# A nanobody against an HTH merR-type protein, one mutation at a time

The starting design is a nanobody that rests two loops, CDR2 and CDR3, against an HTH merR-type domain-containing protein from Bacteroidales. Every structure and binding verdict here comes from computation, not experiment.

Target: MEKLYYSIREAADMLGEQVSLVRFWSNSFPKLLKPSRNGRGDRIYTASDIEVLRQIHYLVKGKGMTLEGAGRELSSRRSEVEARVRVLSSLKAIRAQLVEIKNSL

Starting nanobody: QVQLQESGGGLVQAGGSLRLSCAASGRTSDLAGMGWFRQAPGKEREFVATVWLRFGWTVYADFVKGRFTLSRDNAKNMVYLQMNSLKPEDTAVYYCGALTKISNPLEPDKYDYWGQGTQVTVSS

A model of the two together, with the target as the first chain:
């Protein structure tokens, strides 16, 4: 089933992080992260919002950037970061398919 | 409802590599994530890595530090754990686990299905 919206807890779980970190990042990047609120005032995240969170996670936790550095990188070089993430995902998929072909011979 | 079968374990020398596989069968369309835990004798089951099947995103335990790579093949309902630069402390029974909903992947109690485990032994 395709979900349209995710709670802050679901977003944190997808990243393997605490809710407090996701809240902190949502507050720290108001121009990059604009999660809506539901009728009860709870933050709700689209898949696009969670992808922005994943990009922040990659730059801060993976590359060791400061929050300010990650913000600048995403604002000015977002297309390059997105391309790198897509290439990595594609390479993993290609590798899995090559293993599948090898196993079926 | 969902059965998980691990394979690929064995004995390897320190510095070596192994590739673990986990095949899911049954009602696999309900799965949100699949991953790996490990358990050494006398220790609690420890999180290794999990991939979210819809998005292909992975979460790794800190000790992995790029040595292990988790990948998926959704067409075959398979996940693979490529383990490189193995150390004697990686010796454990490795268990495949599956989640039917998005929840904290570090908590073993959140996983709805488990395999029987495969032994990995790393000799010095």
């Amino acid at each position: 089933m395709e979900k349209l919206y995710y709670s802050i807890r679901e977003a944190a779980d997808m990243l393997g992080e605490q809710v407090s970190l996701v809240r902190f990042w949502s507050n720290s990047f108001p121009k990059l992260l604009k999660p809506s609120r539901n009728g009860r005032g709870d933050r709700i995240y689209t898949a696009s919002d969670i992808e922005v969170l994943r990009q922040i996670h990659y730059l801060v936790k993976g590359k060791g950037m400061t929050l300010e550095g990650a913000g600048r990188e995403l604002s000015s070089r977002r297309s390059e970061v997105e391309a790198r993430v897509r290439v990595l995902s594609s390479l993993k998929a290609i590798r899995a398919q090559l293993v599948e072909i090898k196993n079926s011979l | 409802q969902v059965q998980l079968q691990e394979s690929g374990g064995g004995l390897v020398q320190a510095g070596g590599s192994l590739r673990l596989s986990c095949a899911a069968s049954g009602r696999t369309s309900d799965l949100a994530g699949m991953g790996w835990f490990r358990q050494a004798p006398g220790k609690e089951r420890e999180f290794v890595a999990t991939v979210w099947l819809r998005f292909g995103w992975t979460v790794y335990a800190d000790f992995v530090k790029g040595r292990f790579t988790l990948s998926r093949d959704n067409a075959k309902n398979m996940v693979y754990l490529q383990m490189n630069s193995l150390k004697p402390e990686d010796t454990a029974v490795y268990y495949c686990g599956a989640l039917t909903k998005i929840s904290n992947p570090l908590e073993p109690d959140k996983y709805d299905y488990w395999g029987q485990g495969t032994q990995v032994t790393v000799s010095s």

Residues are numbered sequentially along each chain, not by an antibody scheme. In CDR2, Trp52, Phe55 and Trp57 gather around the target's Met14, Val59 lies against its Gly16, and Arg54 reaches its N-terminal stretch. In CDR3, Ile102 covers the target's Tyr6, Glu10 and Met14, while Asn104 and Pro105 meet its Asp13. All mutations are in the nanobody, each made on the running best and compared with it.

## Facing the target's N-terminus and Asp13

What happens with Arg54→Asp in CDR2?

Result: Predicted binding is much weaker. The arginine forms a salt bridge with the target's Glu2 and hydrogen bonds to its Tyr6 and Lys3 backbone. The mutant has no reliable pose, plausibly because aspartate is shorter and brings negative charge toward Glu2.

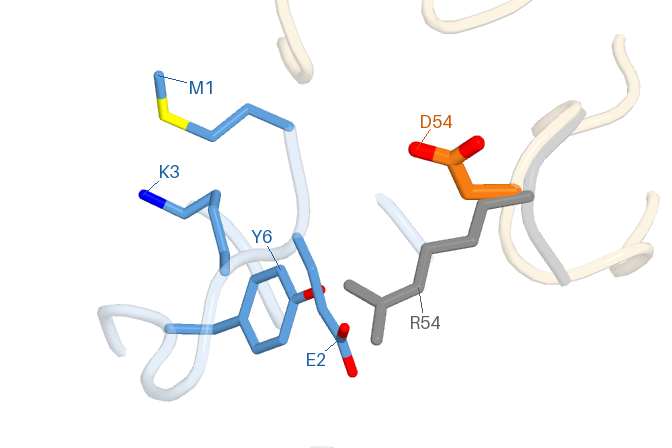
Arg54→Asp overlaid near the target's Glu2, Lys3 and Tyr6, with the old side chain gray, the new one orange and target residues blue. Each close-up shows one of several predicted models, with close polar atoms joined by dashes; the text counts only contacts that most of the models share.

How does Ser103→Asn fare in CDR3?

Result: Predicted affinity decreases sharply. The serine only grazes the target's Asp13, yet the asparagine design cannot be placed with confidence. So little contact does not explain the loss.

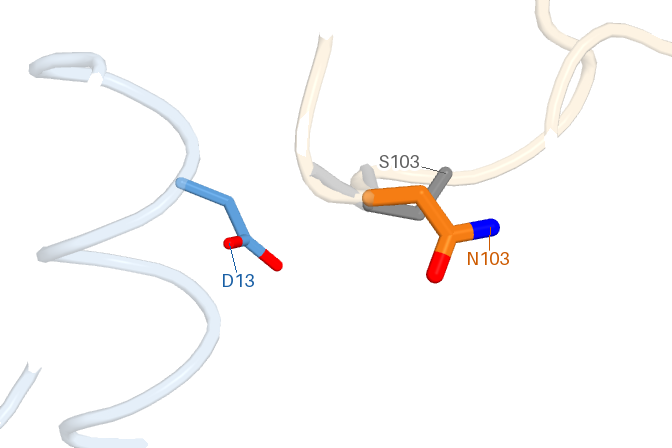
Ser103→Asn overlaid beside the target's Asp13.

What does Arg54→Lys do?

Result: Predicted binding is stronger, and this design becomes the running best. Lysine keeps the positive charge, which should suit the target's Glu2. However, it only brushes Glu2, Lys3 and Tyr6, where arginine made defined bonds, so the contacts do not account for the gain.

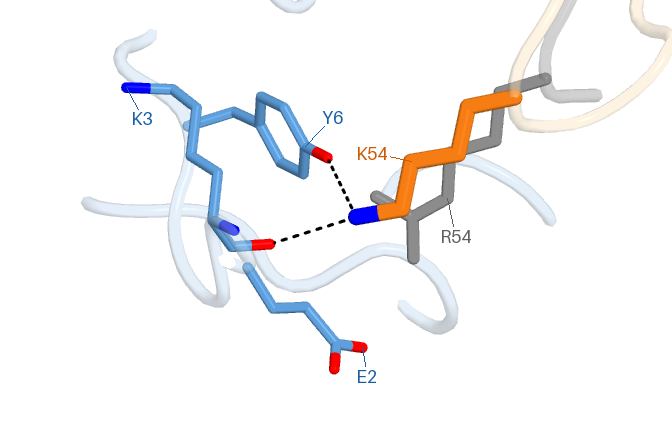
Arg54→Lys with the target's Glu2, Lys3 and Tyr6.

What about Asn104→Gly in CDR3?

Result: The mutation is predicted to destabilize the complex greatly. In the running best, Asn104 makes only glancing contact with the target's Asp13. With glycine, no dependable pose emerges, perhaps because the added backbone freedom loosens the loop.

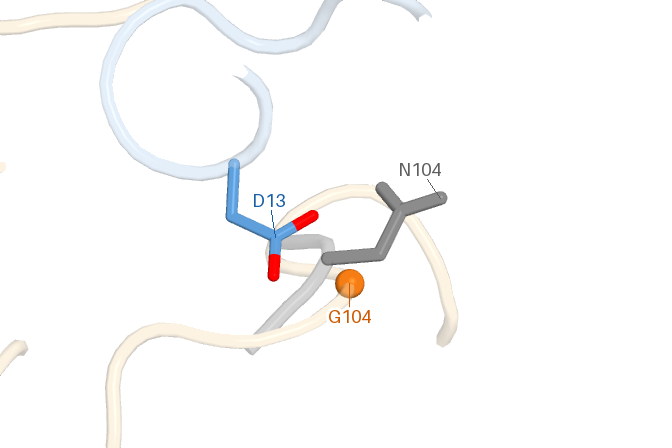
Asn104→Gly overlaid next to the target's Asp13.

## The patch around Met14 and its neighbors

How does the complex respond to Phe55→Ile in CDR2?

Result: Predicted affinity decreases by a wide margin. The phenylalanine lies against the target's Tyr6, Met14 and Ala47, whereas the isoleucine design has no trustworthy placement. Both residues are hydrophobic, so the ring's broad, flat shape may be what counts.

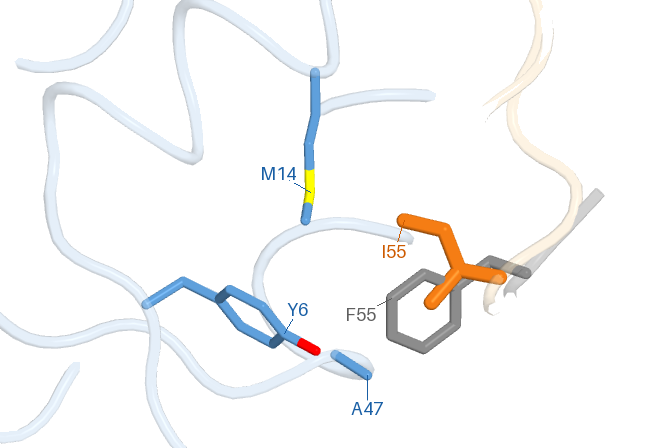
Phe55→Ile overlaid among the target's Tyr6, Met14 and Ala47.

What follows from Trp52→Val, also in CDR2?

Result: Binding is predicted to be far weaker. Tryptophan both presses against the target's Met14 and hydrogen bonds to its backbone. Valine's small side chain has no hydrogen-bond donor, which may be why the pose becomes uncertain.

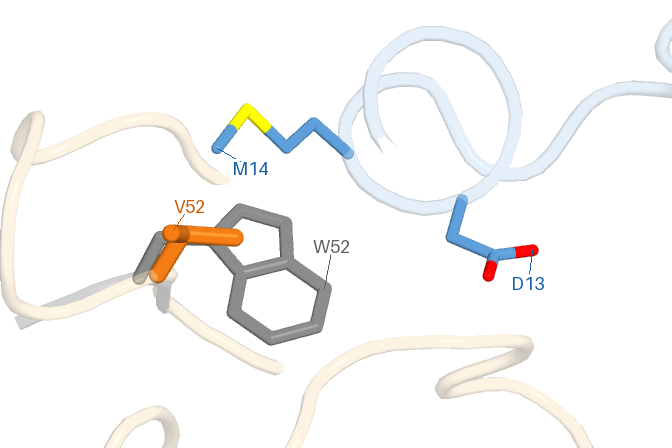
Trp52→Val overlaid by the target's Asp13 and Met14.

Back in CDR3, what does Ser103→Gly do?

Result: Predicted affinity decreases steeply. Serine's light touch on the target's Asp13 gives way to an unresolved pose. Since both adding and removing bulk hurt, serine may help set the loop's shape.

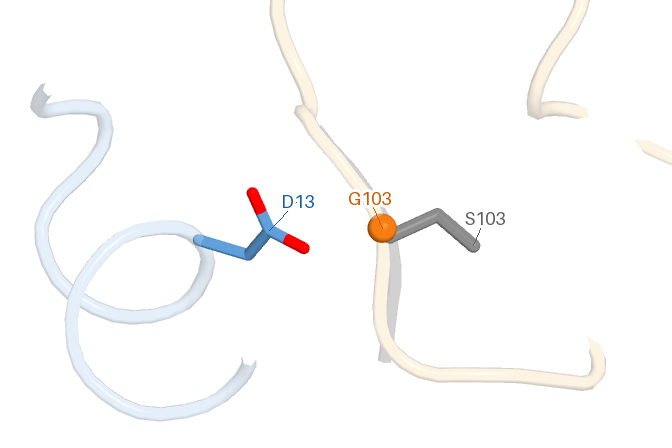
Ser103→Gly overlaid near the target's Asp13.

What is the effect of Thr58→Val in CDR2?

Result: It is predicted to stabilize the complex, and it joins Lys54 in the running best. Neither residue is in steady contact with the target. Swapping a hydroxyl for a methyl might help position the neighboring Trp57 and Val59, but the contacts offer no explanation.

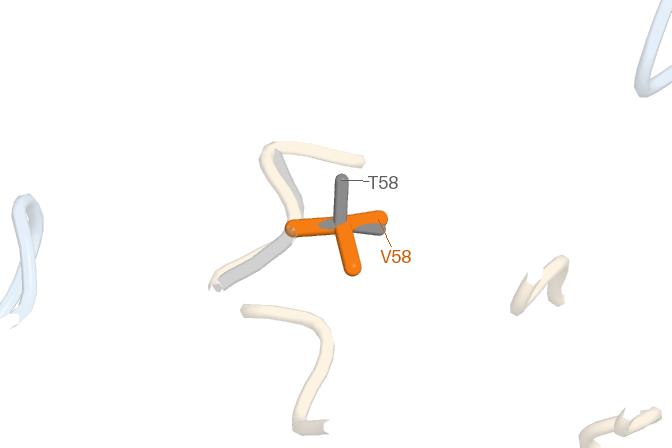
Thr58→Val, with no target residue close enough to be drawn.

Next door, how does Trp57→Tyr fare?

Result: Predicted binding is considerably weaker. The tryptophan spans the target's Met14, Ile50 and Arg54, while the tyrosine design finds no convincing pose. A single ring probably covers too little of this helical surface.

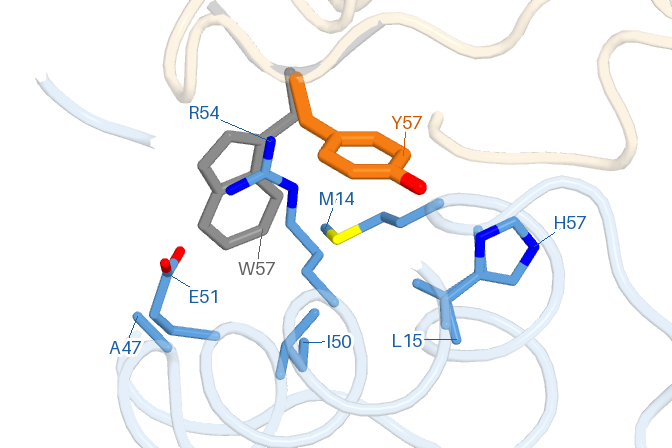
Trp57→Tyr overlaid against the target's Met14, Ile50, Glu51 and Arg54.

What happens with Trp52→Gly?

Result: This is predicted to destabilize the complex severely. Glycine removes the side chain that covers the target's Met14 and bonds to its backbone. As with valine, the placement is unreliable, consistent with losing both roles.

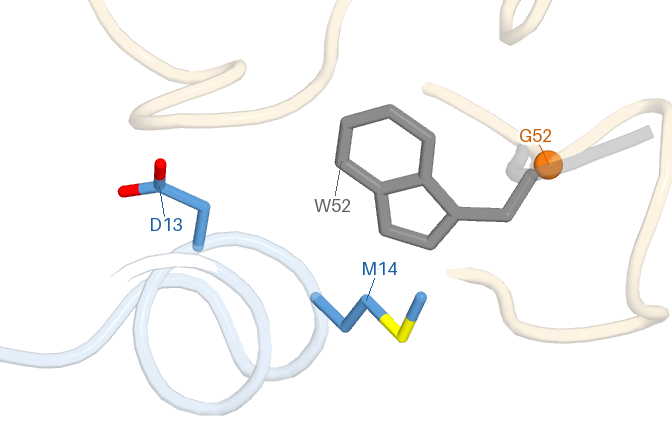
Trp52→Gly overlaid beside the target's Asp13 and Met14.

What does Ser103→Lys bring?

Result: A large decrease in predicted affinity. Serine sits at the fringe of the target's Asp13, where a positive charge could in principle pair up. No credible pose appears, though, again suggesting a local need for serine.

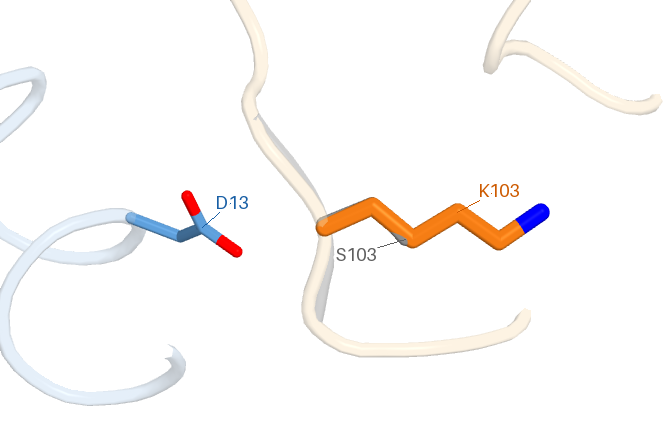
Ser103→Lys overlaid next to the target's Asp13.

And Trp52→Tyr?

Result: Predicted binding is far weaker, and the pose is in doubt. Tyrosine is aromatic and can donate a hydrogen bond, but its geometry differs. Covering the target's Met14 while reaching its backbone seems to require tryptophan's particular shape.

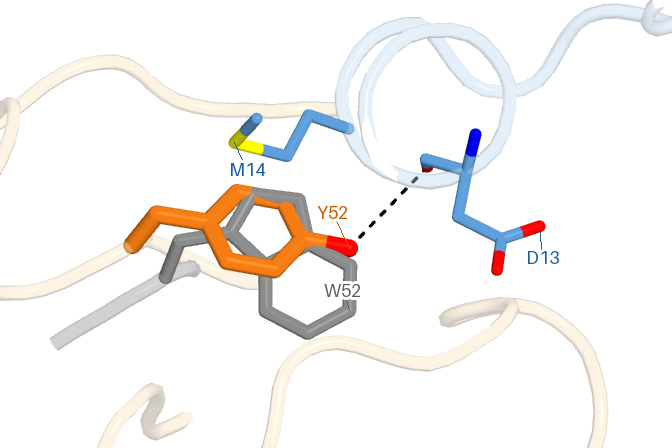
Trp52→Tyr with the target's Asp13 and Met14.

## Around the target's Gly16, Asp13 and Tyr6

How does Leu106→Lys in CDR3 fare?

Result: Predicted affinity increases, so Lys106 is carried forward with Lys54 and Val58. Leucine only skims the target's Gly16, whereas lysine lies against it and hydrogen bonds to its backbone. A long chain with a polar tip likely suits this exposed loop. Elsewhere, the nanobody's Pro105 loses contact with Gly16, and Lys54 gains a hydrogen bond to the target's Lys3 backbone.

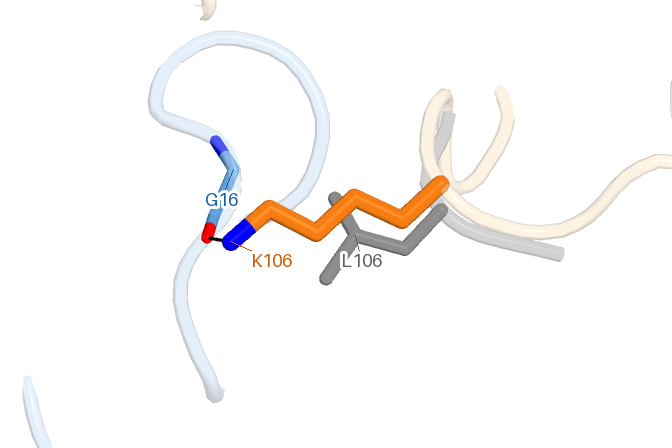
Leu106→Lys at the target's Gly16.

What comes of Ser103→Asp?

Result: The mutation is predicted to destabilize the complex substantially. Where serine made faint contact, aspartate puts a like charge close to the target's Asp13. Lys106 stops resting against Gly16, although Lys54 gains a hydrogen bond to the target's Tyr6. Repulsion may contribute, but neutral and positive replacements also hurt, so charge is unlikely to be the whole story.

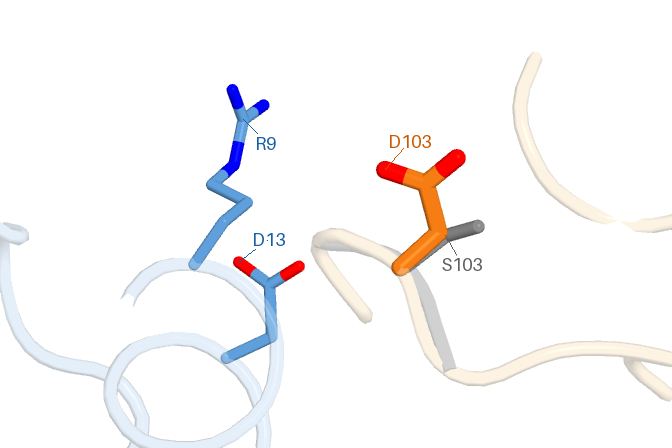
Ser103→Asp overlaid near the target's Arg9 and Asp13.

What does Val59→Thr do in CDR2?

Result: Predicted binding is much weaker. Valine nestles against the target's Leu15 and Gly16, while threonine instead hydrogen bonds to the Met14 backbone. Lys106 loses its hold on Gly16, even as Lys54 bonds to the target's Tyr6 and Phe55 reaches its Ile50. The new contacts apparently cannot repay the losses around Gly16.

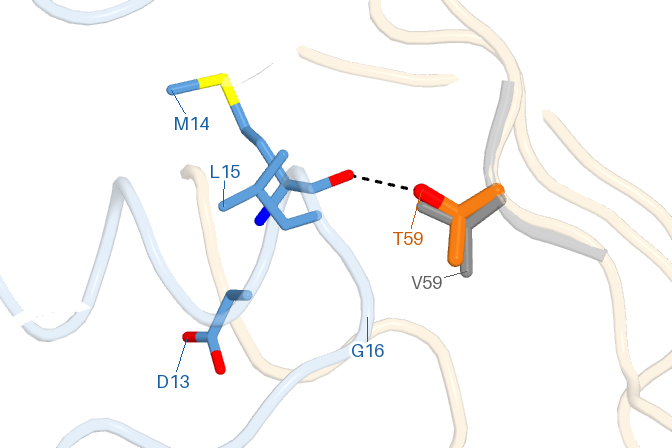
Val59→Thr overlaid by the target's Met14, Leu15 and Gly16.

How does the complex respond to Phe55→Glu?

Result: Predicted affinity decreases greatly. The ring's contact with the target's Tyr6 and Ala47 is exchanged for a hydrogen bond to Tyr6 and contact with Met14. The pose shifts, and Lys54 loses its bond to the target's Lys3 backbone. Like isoleucine, glutamate probably cannot replace the aromatic face.

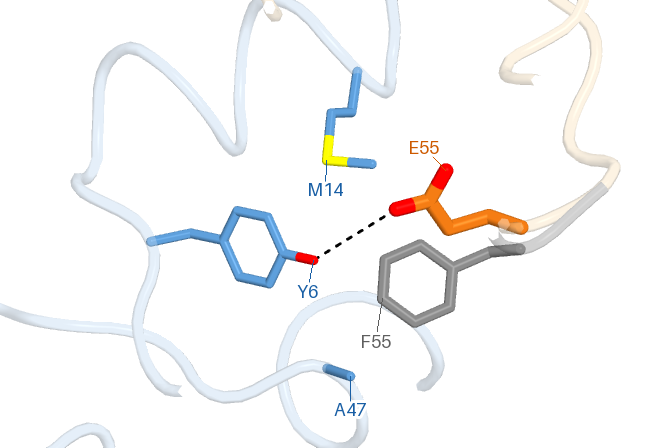
Phe55→Glu among the target's Tyr6, Met14 and Ala47.

## The whole interface

The best design overall carries Arg54→Lys + Thr58→Val + Leu106→Lys. Its predicted binding is far stronger than the starting design's, although the modelled interface is only moderately confident.

Final nanobody: QVQLQESGGGLVQAGGSLRLSCAASGRTSDLAGMGWFRQAPGKEREFVATVWLKFGWVVYADFVKGRFTLSRDNAKNMVYLQMNSLKPEDTAVYYCGALTKISNPKEPDKYDYWGQGTQVTVSS

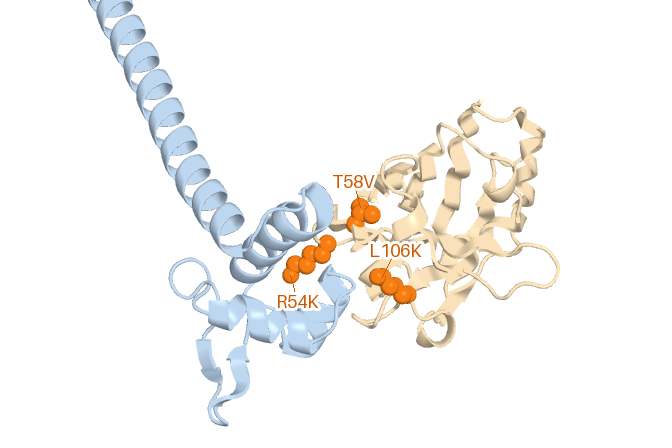
The final complex, with the target pale blue, the nanobody pale orange and the mutated side chains as orange spheres.

The predictions favor a large aromatic core in CDR2. Trp52 covers the target's Met14 and bonds to its backbone, and Phe55 meets its Tyr6 and Ala47. Trp57 spans the target's Met14, Ala47, Ile50 and Arg54 and hydrogen bonds to its Glu51. Beside these, the nanobody does best with valine at 59, against the target's Leu15 and Gly16, and at 58, which makes no steady contact.

At the edges, the predictions favor lysines. In the final model, Lys54 forms a salt bridge with the target's Glu2 and bonds to its Lys3 backbone, while Lys106 bonds to its Gly16 backbone. CDR3 is best left with Ser103 and Asn104 near the target's Asp13. Ile102 and Pro105 also contribute contacts, but remain untested.

The changes to avoid, by these predictions, are shrinking the aromatics, making position 59 polar, placing acidic side chains at 54, 55 or 103, and treating Ser103 or Asn104 as expendable because they touch the target so lightly.